Student: The target is a reactive intermediate/imine deaminase from Microbacteriaceae: MTGPDRSGRPEAVLRRIPAEAEADALSADAVVVAGTVYSTVIPTDEHDELAGSTIESQAEQAIANLDAVLRSAGSDLASIAHLTIHLTDISRDRAGFNAVYREWFPSDRVPVRCAVGVAALARPGMLVELTAIAAVTAPSGR

The starting binder is a nanobody, numbered sequentially along its chain: QVQLQESGGGLVQAGGSLRLSCAASGSITSKDVMGWYRQAPGKQREFVAISIRKYTFYAGSVKGRFTISRDNAKNTVYLQMNSLEPEDTAVYYCNVTENFKDYWGQGTQVTVSA

The two are predicted to dock like this:
């Protein structure tokens, strides 16, 4: 139901990506609500395998995955408002992550960001997971 | 400033194939994002495929049937569409993002008859 509930309050309209979830799916790739995109990505390649064992290879894959998911939702990397960077070994890997990050995020369009160390992520060997809150971009032309 | 020209659309029977091309004028580098979107009647424009540097990404509904490729020397992106279904009927738009600015082509019609 996308209209008001019986209390007269409007209900939020959410657009999930993909629109049809896999059986037993626990999460969408992205959700769009009120012009805002919410997404998280992990550093898996086209075969659903972790992209190598280094922070540099995983960071690049994760950032590329994020740009693709955001673009599927009408957004992009430059439209990220807030980026949370989860690292399983922040003291070892923050510098390597940042080196890759600089190649993808122009310095005049950086998001608010938070880098945190976490004890583990969902898959063995996964070094990084990215959570983004982004704006849907206005259409170019027309 | 980038100008885009799509070609290759048309009418095809279900199960058939088409190859779309999009030639970009102006300065396009390997770091620029190139891709394809589509809009069916009464629906919002939706993501089909994009090429981001060395990576390619596809909408779930076309994965395995469509292939995006690019020829950076010709500033051209292609969409090979195989095993077409009536649900693929739409106007297909080429998109290029250069220096975080989006450019769109005029679109090319693809119609898949049952």
């Amino acid at each position: 139901m996308t209209g008001p509930d019986r209390s007269g309050r409007p209900e939020a309209v959410l657009r999930r990506i993909p629109a049809e979830a896999e059986a037993d799916a626990l999460s969408a790739d992205a959700v769009v609500v009120a012009g805002t995109v919410y997404s998280t990505v992990i550093p898996t390649d086209e075969h659903d395998e972790l992209a190598g064992s280094t922070i540099e290879s995983q960071a690049e894959q994760a950032i590329a995955n994020l740009d693709a998911v955001l673009r599927s939702a009408g957004s992009d990397l430059a439209s990220i408002a807030h980026l949370t960077i989860h690292l399983t070994d922040i003291s070892r890997d923050r510098a390597g992550f940042n080196a890759v990050y600089r190649e993808w995020f122009p310095s005049d369009r950086v998001p608010v960001r938070c880098a945190v160390g976490v004890a583990a992520l969902a898959r063995p060997g996964m070094l990084v997971e990215l959570t983004a809150i982004a704006a849907v971009t206005a259409p170019s032309g027309r | 400033q980038v100008q885009l020209q799509e070609s290759g659309g048309g009418l095809v029977q279900a199960g058939g194939s088409l190859r779309l091309s999009c030639a970009a004028s102006g300065s396009i580098t390997s770091k620029d994002v190139m891709g394809w979107y589509r809009q069916a009647p009464g629906k919002q424009r939706e993501f089909v495929a994009i090429s981001i540097r060395k990576y390619t990404f596809y909408a779930g509904s076309v994965k395995g049937r469509f292939t995006i490729s690019r020829d950076n020397a010709k500033n051209t992106v292609y969409l090979q569409m195989n095993s077409l279904e009536p649900e693929d009927t739409a106007v297909y738009y080429c998109n290029v993002t250069e220096n975080f600015k989006d450019y769109w082509g005029q679109g090319t019609q693809v119609t898949v008859s049952a």

How does it sit?

Tutor: Every structure and binding effect here is computed, not measured. The binder's CDR2 lies against the target's helical residues E60, A64, A68 and W104. Binder V33, I50 and T97 meet target R71, while F100 in CDR3 reaches target loop residues A78 and P106.

Student: Each round edits the best binder so far, the parent. Is the F100L variant predicted to bind more strongly than its parent?

Tutor: No, about equally, so the parent stays. Leucine keeps the ring's contacts with target A78 and P106 and adds L77 and R109, but contacts elsewhere are both gained and lost.

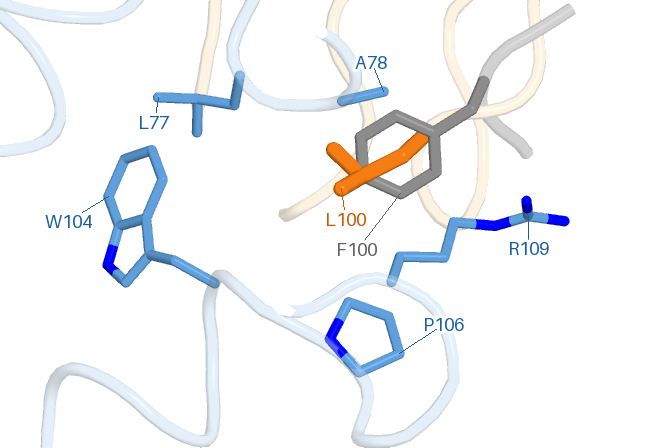
F100L near target L77, A78, P106 and R109, with the old side chain gray, the new one orange and target residues blue. Only one of the repeated predictions is pictured each time, with dashes for its possible hydrogen bonds; some don't hold up in repeat predictions, and the text doesn't count them.

Student: Do the predictions have the target bound less tightly after K54Q with Y55K?

Tutor: Yes, far less tightly, with no reliable pose. In the parent, both residues bond to target E60, and the tyrosine also covers Q61, A64 and W104. Either edit could be responsible.

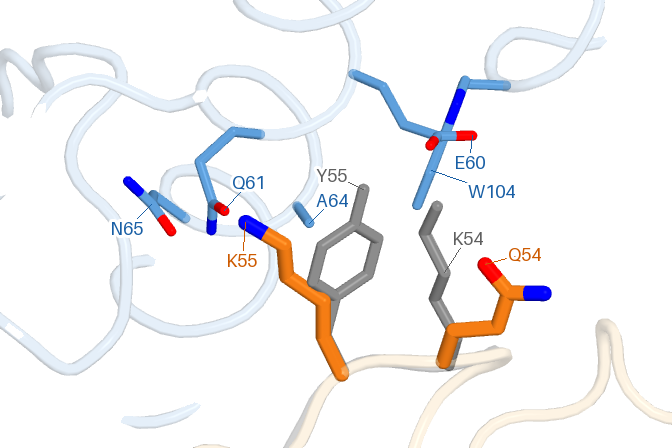
K54Q and Y55K, laid onto the parent's pose, near target E60, Q61, A64 and W104.

Student: Say we put V33D and R53L into the binder. Gain, loss, or no real change?

Tutor: A large predicted loss, with no dependable placement. The parent's V33 rests on target R71, and its R53 touches target W104 and hydrogen-bonds to the E103 backbone. The two effects cannot be separated.

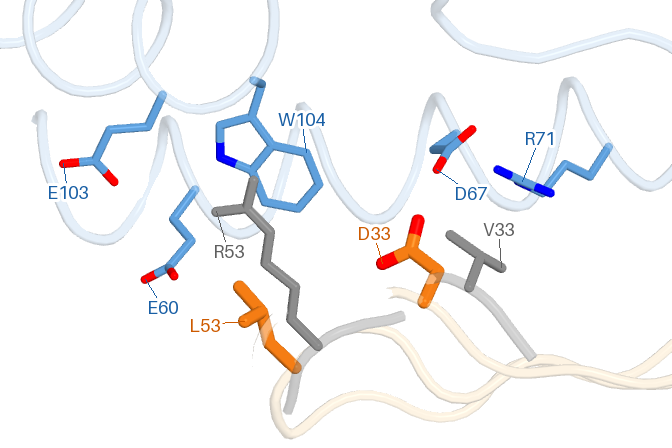
V33D and R53L near target R71, E103 and W104.

Student: In what direction, if any, would K54G move predicted binding?

Tutor: Downward. The salt bridge to target E60 goes, and binder Y55 loses its hydrogen bond to E60 and its contact with target W104. Glycine's flexibility may loosen the loop.

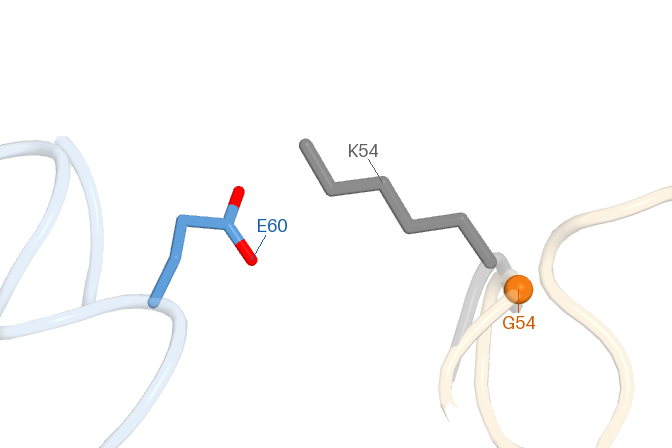
K54G beside target E60.

Student: For Y55P, which way does computed binding go, if either?

Tutor: Sharply downward, and no trustworthy pose emerges. Proline removes the ring lying across the target's helix and may also distort the binder's backbone.

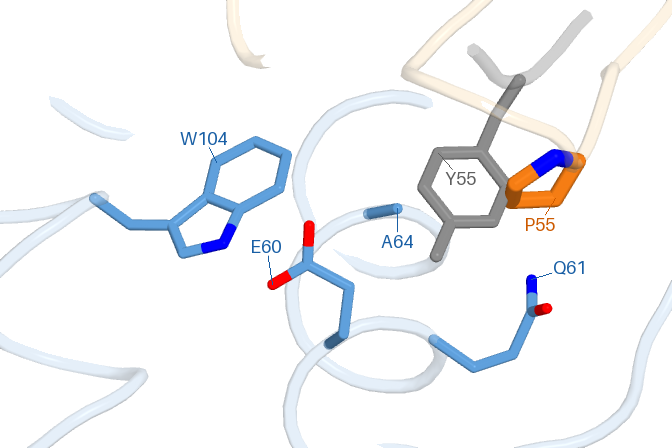
Y55P near target E60, Q61, A64 and W104.

Student: Is Y55L a stronger binder than the parent in the predictions?

Tutor: No, equivalent. Leucine only grazes target Q61 and A64, while binder R53 replaces K54 in pairing with target E60. The tyrosine seems replaceable, though it stays.

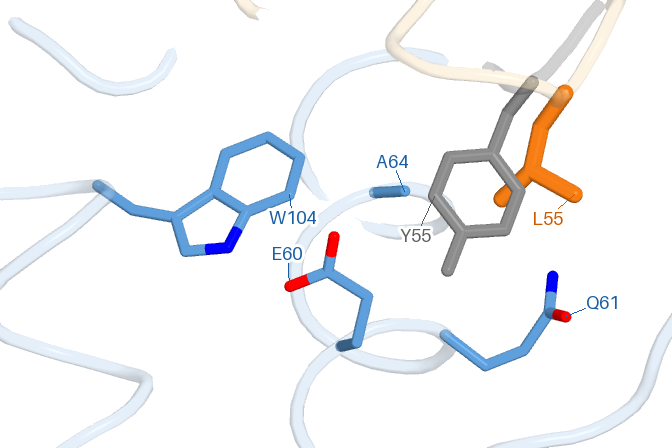
Y55L near target E60, Q61, A64 and W104.

Student: Should we expect the target to be held less tightly after Y55R?

Tutor: Yes, much less, with no convincing pose. Although acidic target E60 is close, the surface under the tyrosine may prefer a sizeable nonpolar group, which would fit leucine being tolerated.

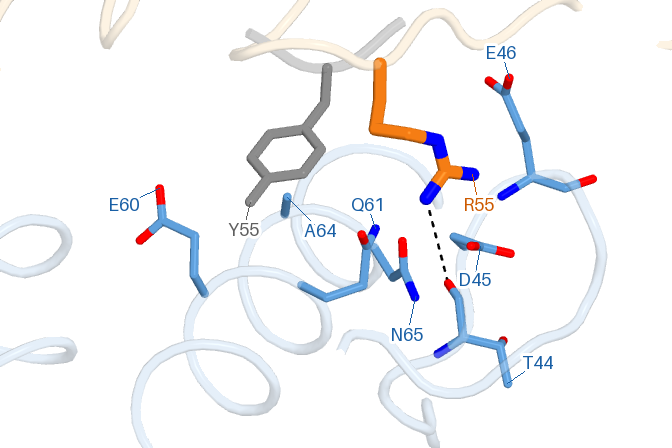
Y55R near target E46, E60, Q61 and A64.

Student: Suppose we introduce R53Q. Gain, loss, or neither?

Tutor: A large computed loss, and the placement becomes uncertain. Glutamine is shorter and neutral, so it may fail to reproduce arginine's contacts with target E103 and W104.

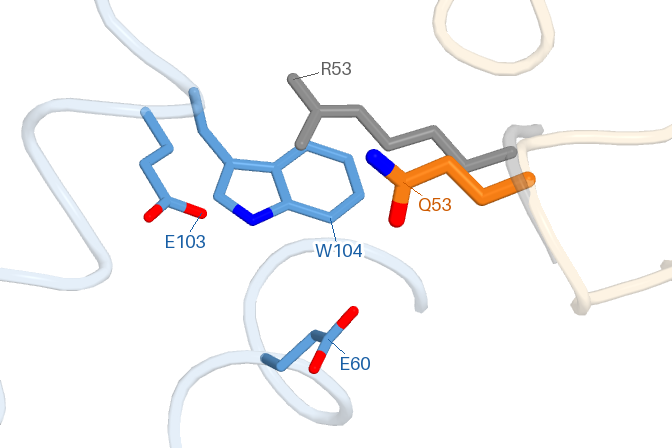
R53Q near target E60, E103 and W104.

Student: Where, if anywhere, would D102S move modelled binding?

Tutor: Far upward, making this the new parent. The aspartate sits near target D76, another negative charge, whereas serine merely brushes target S140. Relief of repulsion is the likely reason.

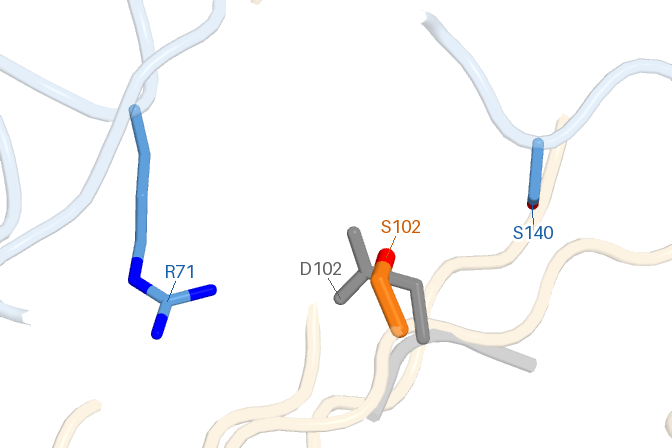
D102S with target R71 and S140.

Student: For F100L with K101R, what is the direction of any change?

Tutor: Upward: predicted binding improves, and both edits carry forward. Leucine adds target L77 and F105 to the ring's A78, P106 and R109. The lysine has no lasting contact, but arginine pairs with target D108 and lies against R109 despite their like charges. F100L alone is neutral on the earlier parent, so the credit here remains unassigned.

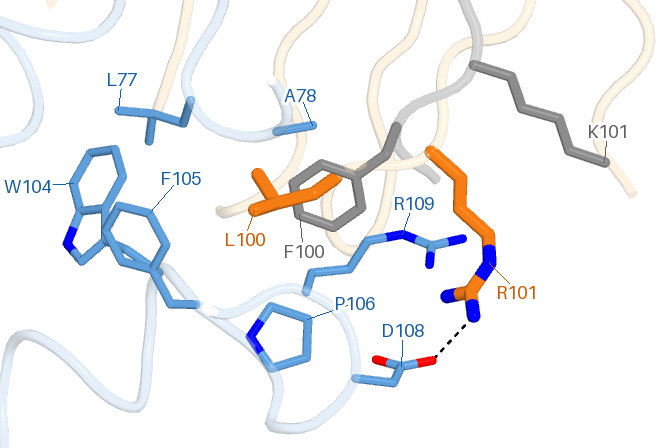
F100L and K101R near target L77, F105, D108 and R109.

Student: Is the variant with N95W and S102H expected to be stronger?

Tutor: No, far weaker, without a credible pose. The parent's N95 hydrogen-bonds to target R71, and its S102 now skims target D76. Either larger side chain might crowd the interface.

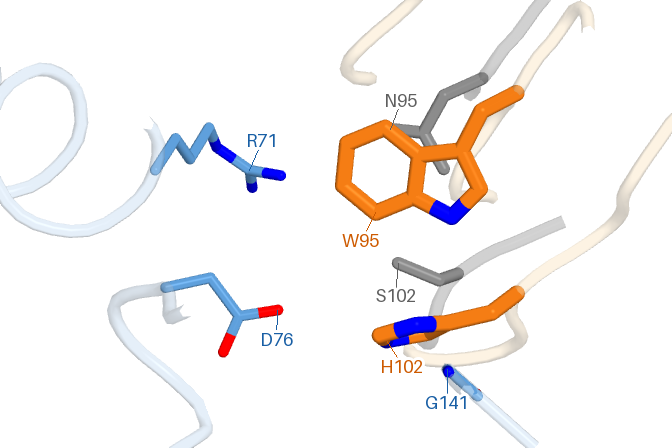
N95W and S102H near target R71 and D76.

Student: Will the modelled grip loosen after T56L with R101E?

Tutor: Yes. Binder position 56 makes no consistent contact either way. Glutamate at 101 gives up target D108 and R109, and binder L100 loses target F105. Repulsion from D108 is plausible, though neither edit is isolated.

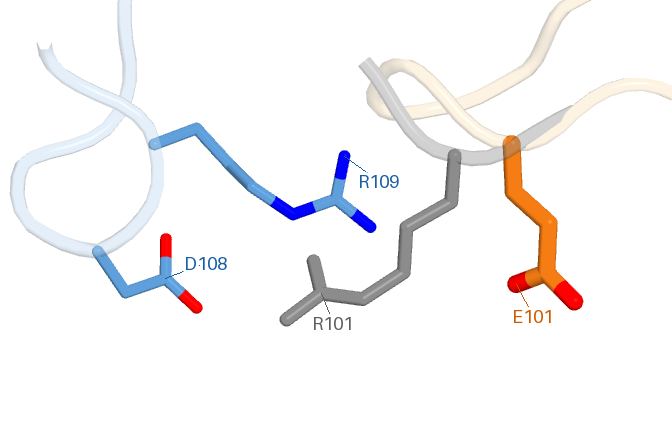
R101E near target D108 and R109.

Student: Say we combine R53H and N95E. Gain, loss, or no real change?

Tutor: A predicted loss. The parent's R53 by now forms salt bridges with target E60 and E103; histidine keeps W104 but offers only a hydrogen bond to E60. That may outweigh the new salt bridge from binder E95 to target R71, but either edit could hurt.

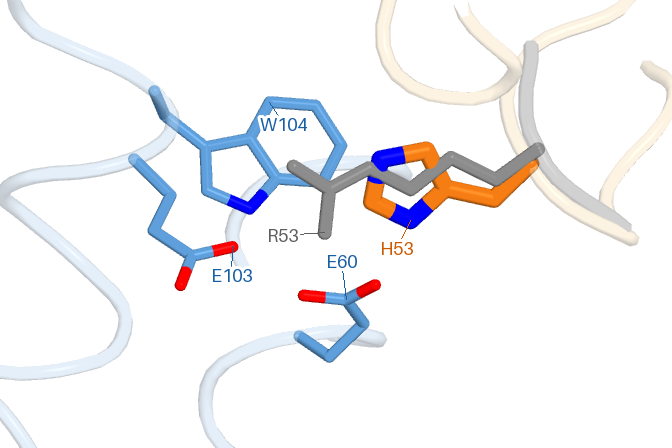
R53H near target E60, E103 and W104.

Student: In what direction, if any, would R101L shift computed binding?

Tutor: It stays about put, and the parent keeps arginine. Leucine still leans on target R109, shedding both the attraction to D108 and the repulsion from R109. Perhaps these cancel.

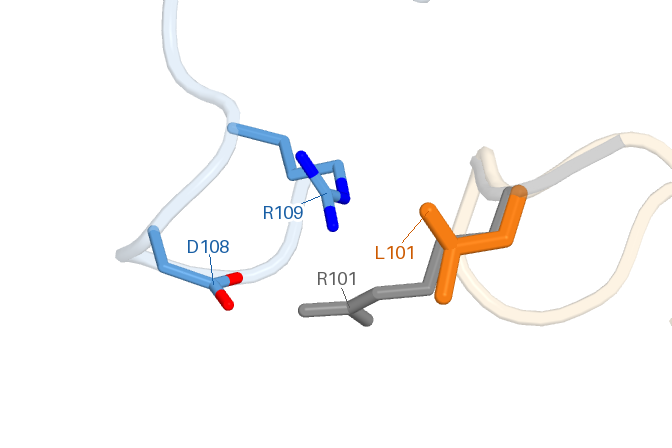
R101L near target D108 and R109.

Student: For I52V, which way does any change run?

Tutor: Upward: predicted binding improves, and valine is kept. Both side chains touch target W104, but binder R53 now also presses against target E60, and binder Y55 hydrogen-bonds to it. The smaller residue may let its neighbours settle.

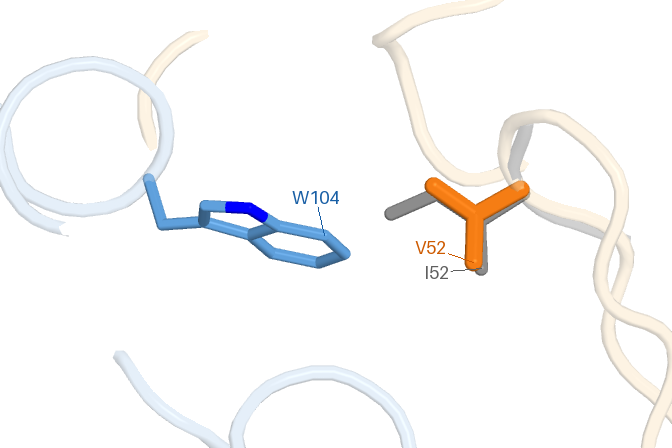
I52V beside target W104.

Student: Is F57M predicted to be stronger than this parent?

Tutor: No, far weaker. Methionine meets the same target residues, A64, N65 and A68, while binder R101 loses target D108 and R109. The local contacts don't explain the size of the drop; the rigid ring may steady the whole pose.

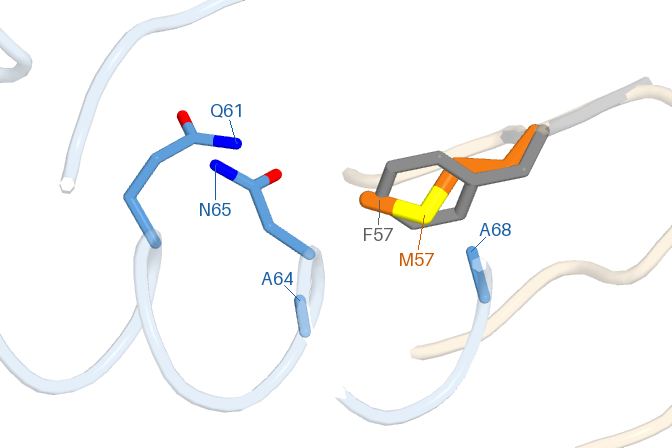
F57M near target A64, N65 and A68.

Student: Is looser binding expected after V52Y?

Tutor: Yes, looser. Tyrosine keeps target W104 and adds a hydrogen bond to E60, but binder R53 stops nestling against both. The added bulk probably displaces it.

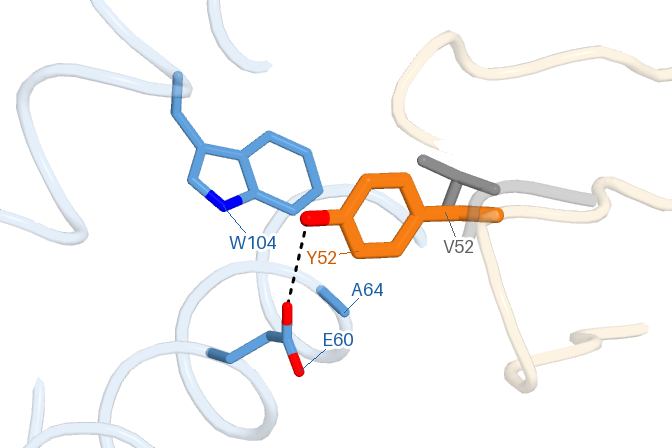
V52Y near target E60, A64 and W104.

Student: Suppose we make L100I. Gain, loss, or neither?

Tutor: A modelled loss. Isoleucine keeps target A78 and R109 but misses L77, F105 and P106, and binder R101 loses its bridge to target D108. Branching nearer the backbone seems to fit these loops poorly.

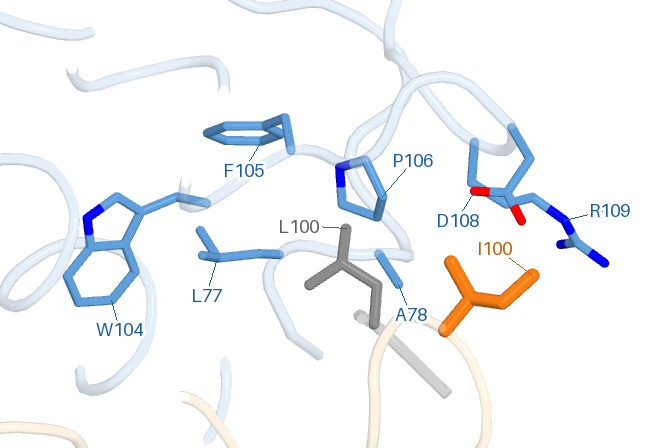
L100I near target L77, A78, F105, P106 and R109.

Student: Which design is best overall?

Tutor: The one carrying I52V, F100L, K101R and D102S, with a confidently modelled interface and far better predicted binding than the start: QVQLQESGGGLVQAGGSLRLSCAASGSITSKDVMGWYRQAPGKQREFVAISVRKYTFYAGSVKGRFTISRDNAKNTVYLQMNSLEPEDTAVYYCNVTENLRSYWGQGTQVTVSA

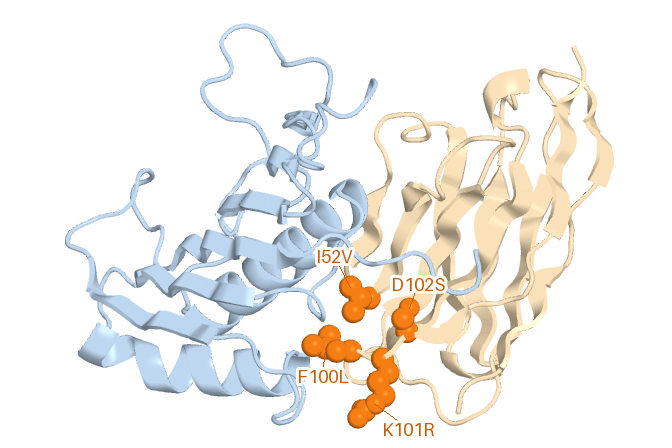
The final complex, target pale blue and binder pale orange, with side chains that differ from the start as orange spheres.

Student: What does this target want from a binder?

Tutor: In CDR2, the predictions favor a small valine at 52 against target W104, arginine at 53 between target E60 and E103, and lysine over glycine at 54. Along the target helix around A64, they favor tyrosine or leucine at binder position 55 and phenylalanine at 57. Target R71 is held by nonpolar contacts from binder V33, F47 and I50 and hydrogen bonds from Y37, N95 and T97.

In CDR3, they favor leucine over isoleucine at 100 against the target loops, arginine or leucine at 101, and neutral serine at 102. They argue against a negative charge at 102 and possibly 101, a bulky ring at 52, proline or arginine at 55, and giving up the binder's R53 or F57.